# Mutating an antibody against an Actinomycetota primosomal protein

The target is a primosomal protein from Actinomycetota: MAQDPRNALSQLMAALERHLEAVSSKRNDDDATVEQAYYQLEDAFLNYEEALGEKYGEYLPIALAEDEE

The starting antibody Fv, numbered sequentially along each chain, is: VH: EVQLVQSGAEVKKPGSSVKVSCKASGYNINDYGTNWVRQAPGQGLEWMGEINFYYGSLFYAQKFQGRVTITADKSTSTAYMELSSLRSEDTAVYYCARDGGSYPPSKYMAYWGQGTTVTVSS VL: DIQMTQSPSSLSASVGDRVTITCRISENAHRRVAWYQQKPGKAPKLLIYAASNLADGVPSRFSGSGSGTDFTLTISSLQPEDFATYYCQHYYFDSTTFGQGTKLEIK

The predicted pose of the binder on its target:
Amino acid sequence: MAQDPRNALSQLMAALERHLEAVSSKRNDDDATVEQAYYQLEDAFLNYEEALGEKYGEYLPIALAEDEE
Amino acid sequence: EVQLVQSGAEVKKPGSSVKVSCKASGYNINDYGTNWVRQAPGQGLEWMGEINFYYGSLFYAQKFQGRVTITADKSTSTAYMELSSLRSEDTAVYYCARDGGSYPPSKYMAYWGQGTTVTVSS
Amino acid sequence: DIQMTQSPSSLSASVGDRVTITCRISENAHRRVAWYQQKPGKAPKLLIYAASNLADGVPSRFSGSGSGTDFTLTISSLQPEDFATYYCQHYYFDSTTFGQGTKLEIK
């Protein structure tokens, strides 16, 4: 069962903030934080979309980029 | 073309160490992660760890933490995996593999080396 | 610890059959699942990534589906060269887990 959409939204907002912080704080050759933040942002985005779909039947106008090699 | 060419087969005694090399060509090793995976005779695939120069990251599977060391030499485009304190159950084929890319992160294993057989026997 | 379980562990099928192999993971993998084919004496070969994307050079009779915890690899019309062992993989930023493998034998 998907999360409550409000909770999933809060988690997505936090993941966006962490990703931006990781990217803006990046140092050459030692910032694995961006990779982790990317995956955690992807998780939070998908969880929010699932929650919207399950509770409200709503679809976001955004597609993931992961399908490219 | 992308190629990963590994060092030759090794026969080792228990308690010793082995270091397997993996020379990459056809791509910039700085743009991809390099994984190490082993396969004991008749068994499945077992991930050992990954080094990624784009992110400066190094991860080990918990089972191998403390015995495995993964390194690389950017100037020769060669990755290395060293396994210490060898036991007979470390007899396996050891593979290196390149992932799908570092941006965006794509941790599936797109290209594989030919494998290096390591036999541990008294 | 993430657990991946493939079903079946082995199967036999005839040329032309439709074959389905499943992989179940203990956590939500979203779409971060890949499938590999391994023939005896050879390195694994990537078939499918991101649950459903066909890797370059892989015949279109191979397909992947699923999301979340349940994933399938389907061969729509089995060919003699498809005799192999198949592995699923879940991947994350700091770890990878393989299923135990499914050995496919041609009758």

All structures and binding effects described here are computed predictions, plausible but unmeasured.

## Heavy-chain Asn52 to Arg and Pro105 to Phe; light-chain Arg32 to Phe

Mutating heavy-chain asparagine 52 to arginine, heavy-chain proline 105 to phenylalanine and light-chain arginine 32 to phenylalanine gives a candidate that ranks lower than its parent, the starting design. Asn52 only grazes target Glu35, but Pro105 nestles against target Glu35, Tyr38 and Tyr39, and Arg32 forms salt bridges with target Glu42 and Asp43. The candidate has no reliable modelled position on the target. Lost charge pairing or a poorer fit could be responsible.

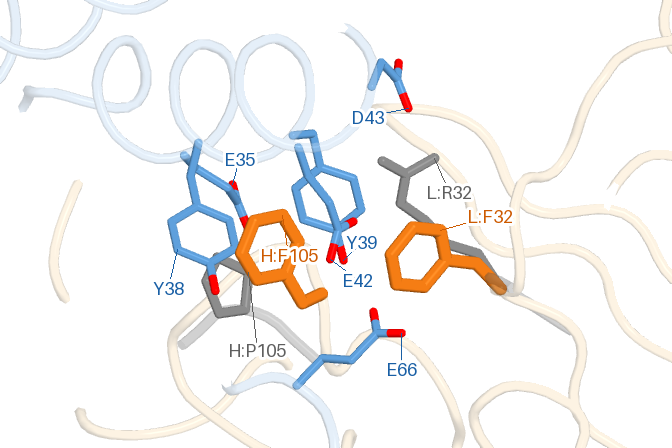
Heavy-chain Pro105 to Phe and light-chain Arg32 to Phe are overlaid on the parent's pose, with old side chains gray, new ones orange and target residues, including Tyr39, Glu42 and Asp43, blue. These views use one predicted model apiece and draw its polar contacts as dashes; the description keeps to bonds found in a majority of the models.

## Heavy-chain Ser106 to His; light-chain His30 to Leu and Phe93 to Pro

Heavy-chain serine 106 to histidine, with light-chain histidine 30 to leucine and phenylalanine 93 to proline, is expected to hurt. In the parent, Ser106 brushes target Tyr39, His30 rests against target Asp43 and Leu46, and Phe93 covers target Glu35, Gln36 and Tyr39. The new contacts are uncertain. Proline may distort its loop, but its effect cannot be separated from the others.

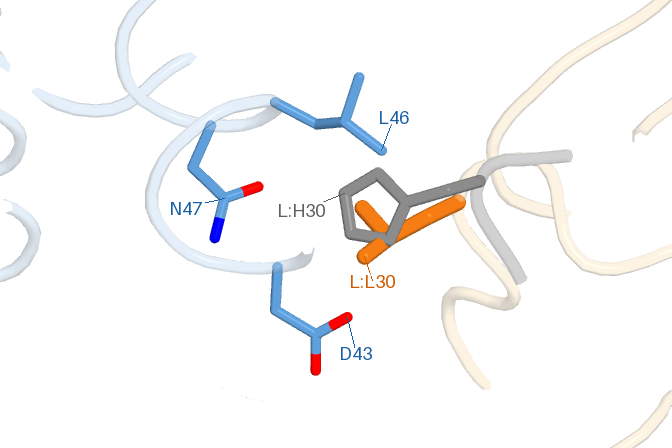
Light-chain His30 to Leu appears beside target Asp43, Leu46 and Asn47.

## Light-chain Phe93 to Tyr

Light-chain phenylalanine 93 to tyrosine leaves the ranking about level, so the parent stays. Either ring lies against target Glu35, Gln36 and Tyr39, suggesting that the hydroxyl is tolerated but adds little.

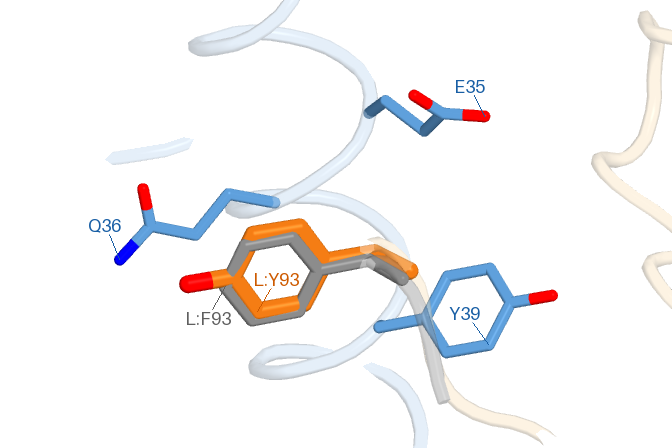
Light-chain Phe93 to Tyr appears with target Glu35, Gln36 and Tyr39.

## Light-chain Phe93 to Ile

With light-chain phenylalanine 93 to isoleucine, the candidate ranks lower and yields no dependable complex. Isoleucine is also hydrophobic, so the helical surface around target Tyr39 seems to prefer a broad, flat ring.

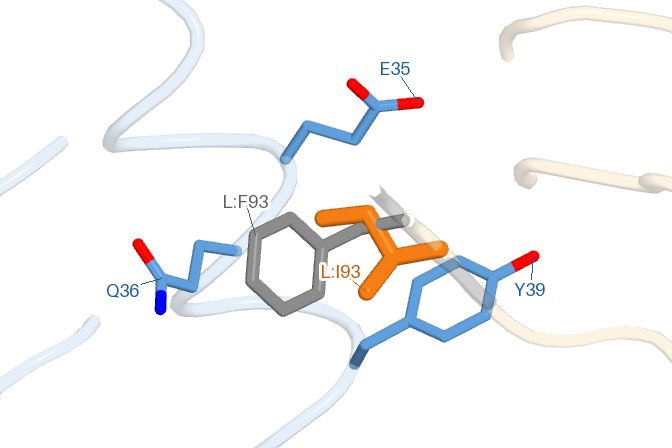
Target Glu35, Gln36 and Tyr39 are drawn with light-chain Phe93 to Ile.

## Light-chain Ala50 to Arg

Light-chain alanine 50 to arginine ranks higher, and this candidate becomes the parent. The alanine, in CDR-L2, scarcely reaches target Glu66, whereas arginine forms salt bridges with target Glu42 and Asp67. Its length and positive charge probably suit this acidic patch. Elsewhere, heavy-chain Ser106 gains a hydrogen bond to target Asp67, as does light-chain His30 to target Asp43.

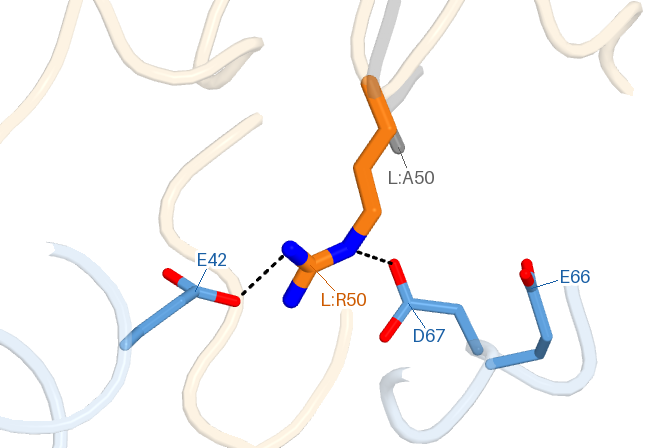
Light-chain Ala50 to Arg appears with target Glu42, Glu66 and Asp67.

## Heavy-chain Arg98 to Glu; light-chain Tyr49 to Val and Phe93 to Met

Combining heavy-chain arginine 98 to glutamate with light-chain tyrosine 49 to valine and phenylalanine 93 to methionine ranks far lower than the new parent. Arg98 has no persistent target contact, but framework Tyr49 leans on target Asp67 and Glu69, and Phe93 on target Gln36 and Tyr39. Losing those rings may matter, though no trustworthy structure emerges to show it.

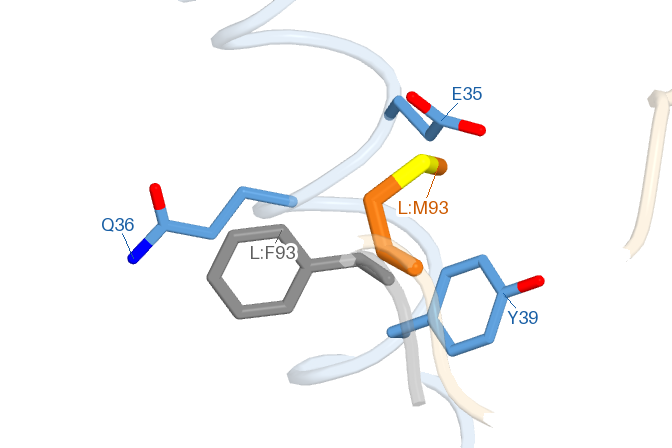
Light-chain Phe93 to Met is overlaid on the parent's pose beside target Glu35, Gln36 and Tyr39.

## Heavy-chain Ser57 to Gly; light-chain Tyr92 to Phe and Phe93 to Met

Heavy-chain serine 57 to glycine, plus light-chain tyrosine 92 to phenylalanine and phenylalanine 93 to methionine, is expected to hurt badly. The candidate cannot be placed with confidence. Besides the Phe93 ring, it lacks the hydroxyls through which Ser57 hydrogen-bonds to target Glu35 and Tyr92 to target Asp43. Any of these losses could contribute.

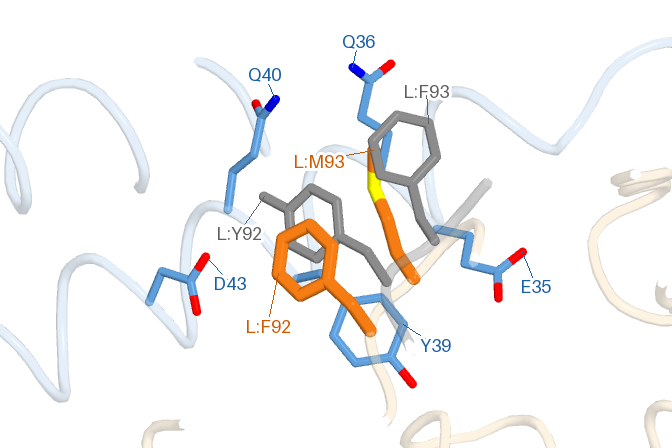
Light-chain Tyr92 to Phe and Phe93 to Met appear near target Gln36, Tyr39 and Asp43.

## Light-chain Phe93 to Asp

Light-chain phenylalanine 93 to aspartate ranks far lower, with its placement unresolved. It removes the ring lying on target Gln36 and Tyr39, and the acidic surroundings may repel its negative charge.

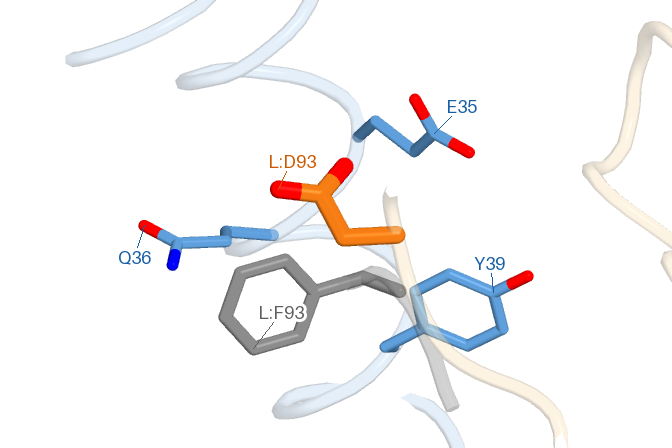
Light-chain Phe93 to Asp is shown with target Glu35, Gln36 and Tyr39.

## Light-chain Tyr91 to Gly and Tyr92 to Ile

A candidate changing light-chain tyrosine 91 to glycine and tyrosine 92 to isoleucine ranks much lower. In the parent, both CDR-L3 tyrosines press against target Tyr39, and Tyr92 hydrogen-bonds to target Asp43. The new arrangement is uncertain, but neither replacement offers a ring or a hydroxyl, which plausibly explains the drop.

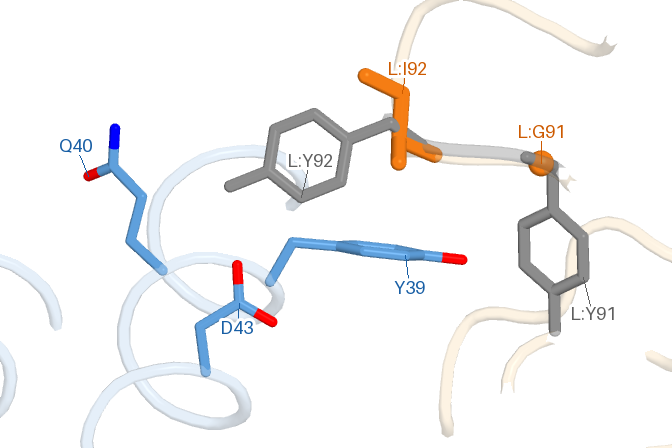
Light-chain Tyr91 to Gly and Tyr92 to Ile appear with target Tyr39, Gln40 and Asp43.

## Heavy-chain Phe59 to Asn and Pro104 to Ile; light-chain Arg32 to Leu

Together, heavy-chain phenylalanine 59 to asparagine, heavy-chain proline 104 to isoleucine and light-chain arginine 32 to leucine are expected to hurt greatly. Phe59 only skims target Glu35, while Pro104 sits on target Tyr38. No convincing complex results. Leucine cannot replace the Arg32 salt bridges to target Glu42 and Asp43, making it one suspect among the three.

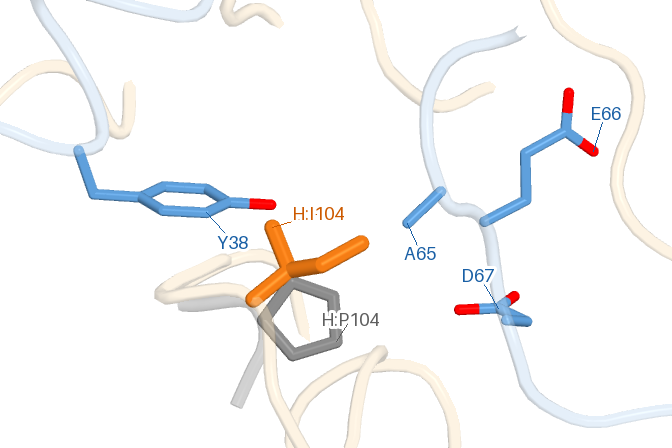
Heavy-chain Pro104 to Ile is shown with target Tyr38, Ala65, Glu66 and Asp67.

## Heavy-chain Asn52 to Tyr and Tyr55 to Lys; light-chain Tyr49 to His

The candidate with heavy-chain asparagine 52 to tyrosine, heavy-chain tyrosine 55 to lysine and light-chain tyrosine 49 to histidine ranks lower. Tyr52 gains a hydrogen bond to target Glu35, but Lys55 touches target Asp31 instead of Val34 and Glu35, and His49 loses steady contact with target Asp67 and Glu69. The antibody shifts, gaining some contacts while losing hydrogen bonds from heavy-chain Ser57 and Ser106. The losses apparently outweigh the gains.

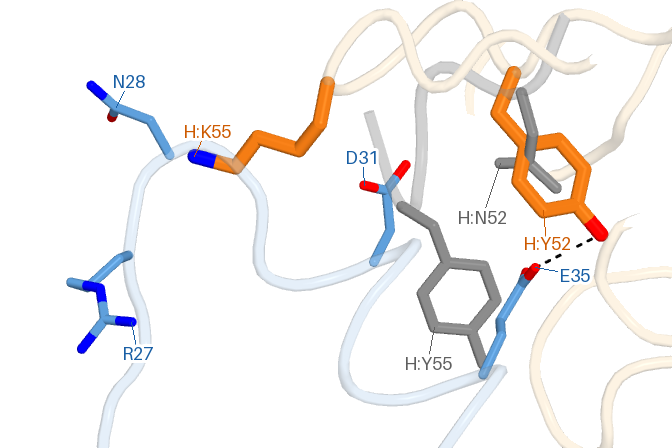
Heavy-chain Asn52 to Tyr and Tyr55 to Lys appear near target Asp31 and Glu35, with the parent overlaid on the new pose.

## Light-chain Phe93 to Thr

Light-chain phenylalanine 93 to threonine ranks far lower and gives no reliable pose. Threonine is probably too small to cover target Gln36 and Tyr39. Because it is neutral, charge repulsion alone cannot explain this position's sensitivity.

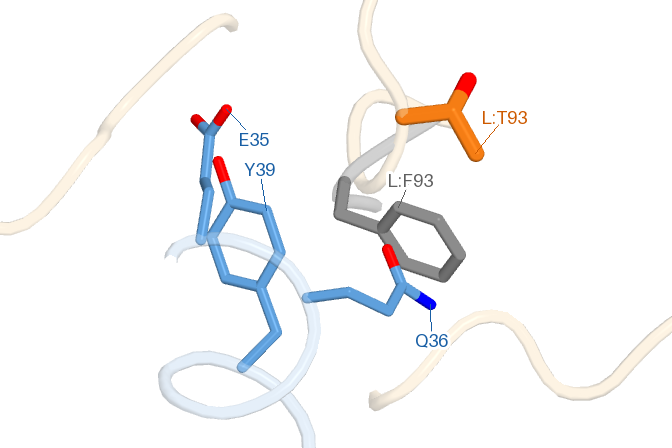
Light-chain Phe93 to Thr appears beside target Glu35, Gln36 and Tyr39.

## Heavy-chain Tyr54 to Glu and Ser106 to Arg

Mutating heavy-chain tyrosine 54 to glutamate and serine 106 to arginine is expected to help, and both mutations pass into the parent. Tyr54 has no lasting target contact, whereas Glu54 forms a salt bridge with target Lys26. In CDR-H3, Arg106 trades serine's hydrogen bond to target Asp67 for a salt bridge with target Glu66. Light-chain Arg31 also pairs with target Asp67, although some light-chain packing disappears. Better charge matching is a likely explanation, but neither mutation is tested alone.

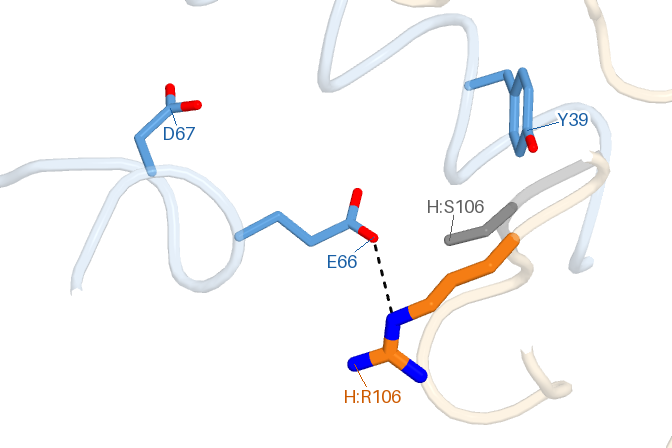
Heavy-chain Ser106 to Arg is shown with target Tyr39, Glu66 and Asp67.

## Heavy-chain Asp31 to Ser and Gly56 to His; light-chain His30 to Arg

With heavy-chain aspartate 31 to serine, heavy-chain glycine 56 to histidine and light-chain histidine 30 to arginine, the candidate ranks higher and replaces the parent. Heavy-chain position 31 has no steady contact either way. His56 rests on target Asn28 and Asp31, in a loop that glycine hardly reaches. Arg30 keeps histidine's contacts with target Leu46 and Asn47 and turns its hydrogen bond to target Asp43 into a salt bridge. The added packing and less negative charge may both contribute, even as heavy-chain Arg106 loses its bridge to target Glu66.

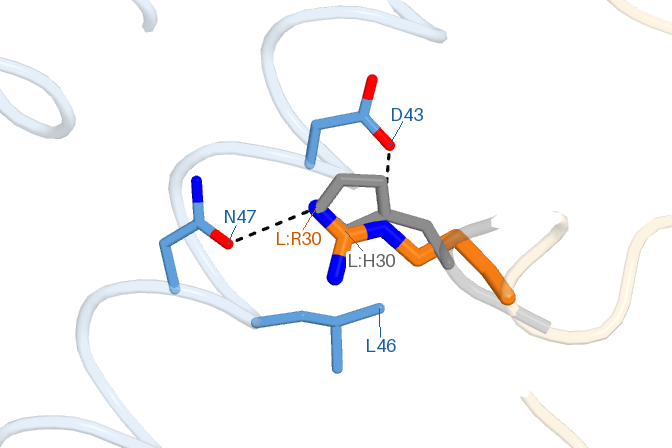
Light-chain His30 to Arg appears with target Asp43, Leu46 and Asn47.

## Light-chain Arg30 to Lys and Phe93 to Leu

Light-chain arginine 30 to lysine with phenylalanine 93 to leucine ranks far lower, so the parent stands. With no credible pose, the explanation is tentative. Lysine keeps the charge but may not span target Asp43 and Asn47 as arginine does, and leucine has no ring to lay against target Tyr39.

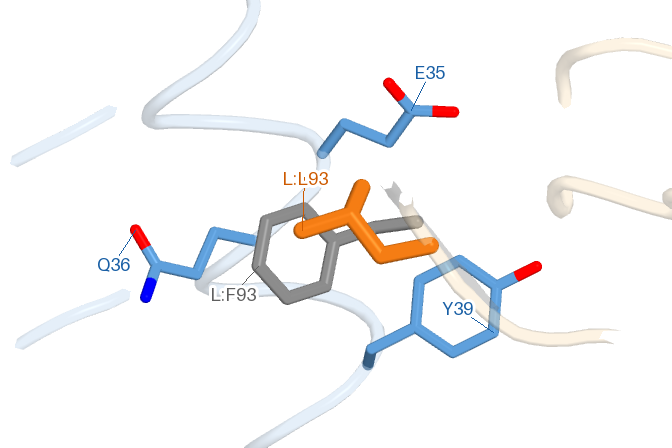
Light-chain Phe93 to Leu is shown with target Glu35, Gln36 and Tyr39.

## The final design

The best design carries light-chain Arg30 and Arg50 with heavy-chain Ser31, Glu54, His56 and Arg106. It ranks far higher than the start, and its interface is predicted with moderate confidence.

Its sequence is: VH: EVQLVQSGAEVKKPGSSVKVSCKASGYNINSYGTNWVRQAPGQGLEWMGEINFEYHSLFYAQKFQGRVTITADKSTSTAYMELSSLRSEDTAVYYCARDGGSYPPRKYMAYWGQGTTVTVSS VL: DIQMTQSPSSLSASVGDRVTITCRISENARRRVAWYQQKPGKAPKLLIYRASNLADGVPSRFSGSGSGTDFTLTISSLQPEDFATYYCQHYYFDSTTFGQGTKLEIK

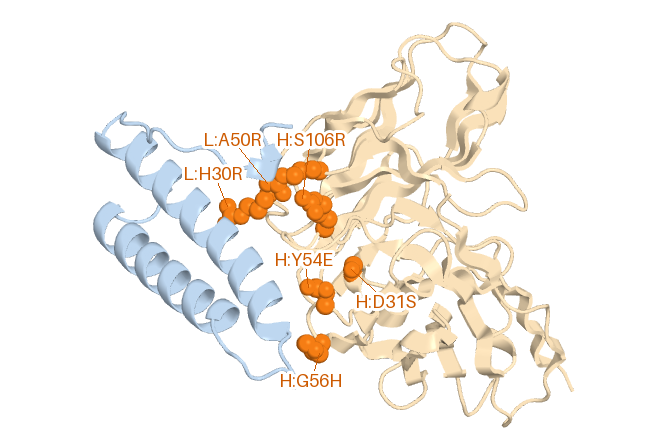
The final complex shows the target in pale blue and the antibody in pale orange, with side chains that differ from the start as orange spheres.

## What this target wants from a binder

The predictions favor long, positive side chains facing target Glu42, Asp43, Glu66 and Asp67, supplied by light-chain arginines 30, 31, 32 and 50. Only Arg50 has its benefit isolated. They also favor close packing around target Tyr38 and Tyr39, from light-chain aromatics at 91 to 93 and heavy-chain prolines 104 and 105. Nearby, target Glu35 meets the ring of heavy-chain Tyr55, the hydroxyl of heavy-chain Ser57 and the charge of heavy-chain Lys107.

The clearest thing to avoid is losing the aromatic ring at light-chain 93, where tyrosine is the only tested replacement that holds level. The predictions also disfavor removing light-chain Arg32 or the interface tyrosines, though that evidence comes from combined mutations.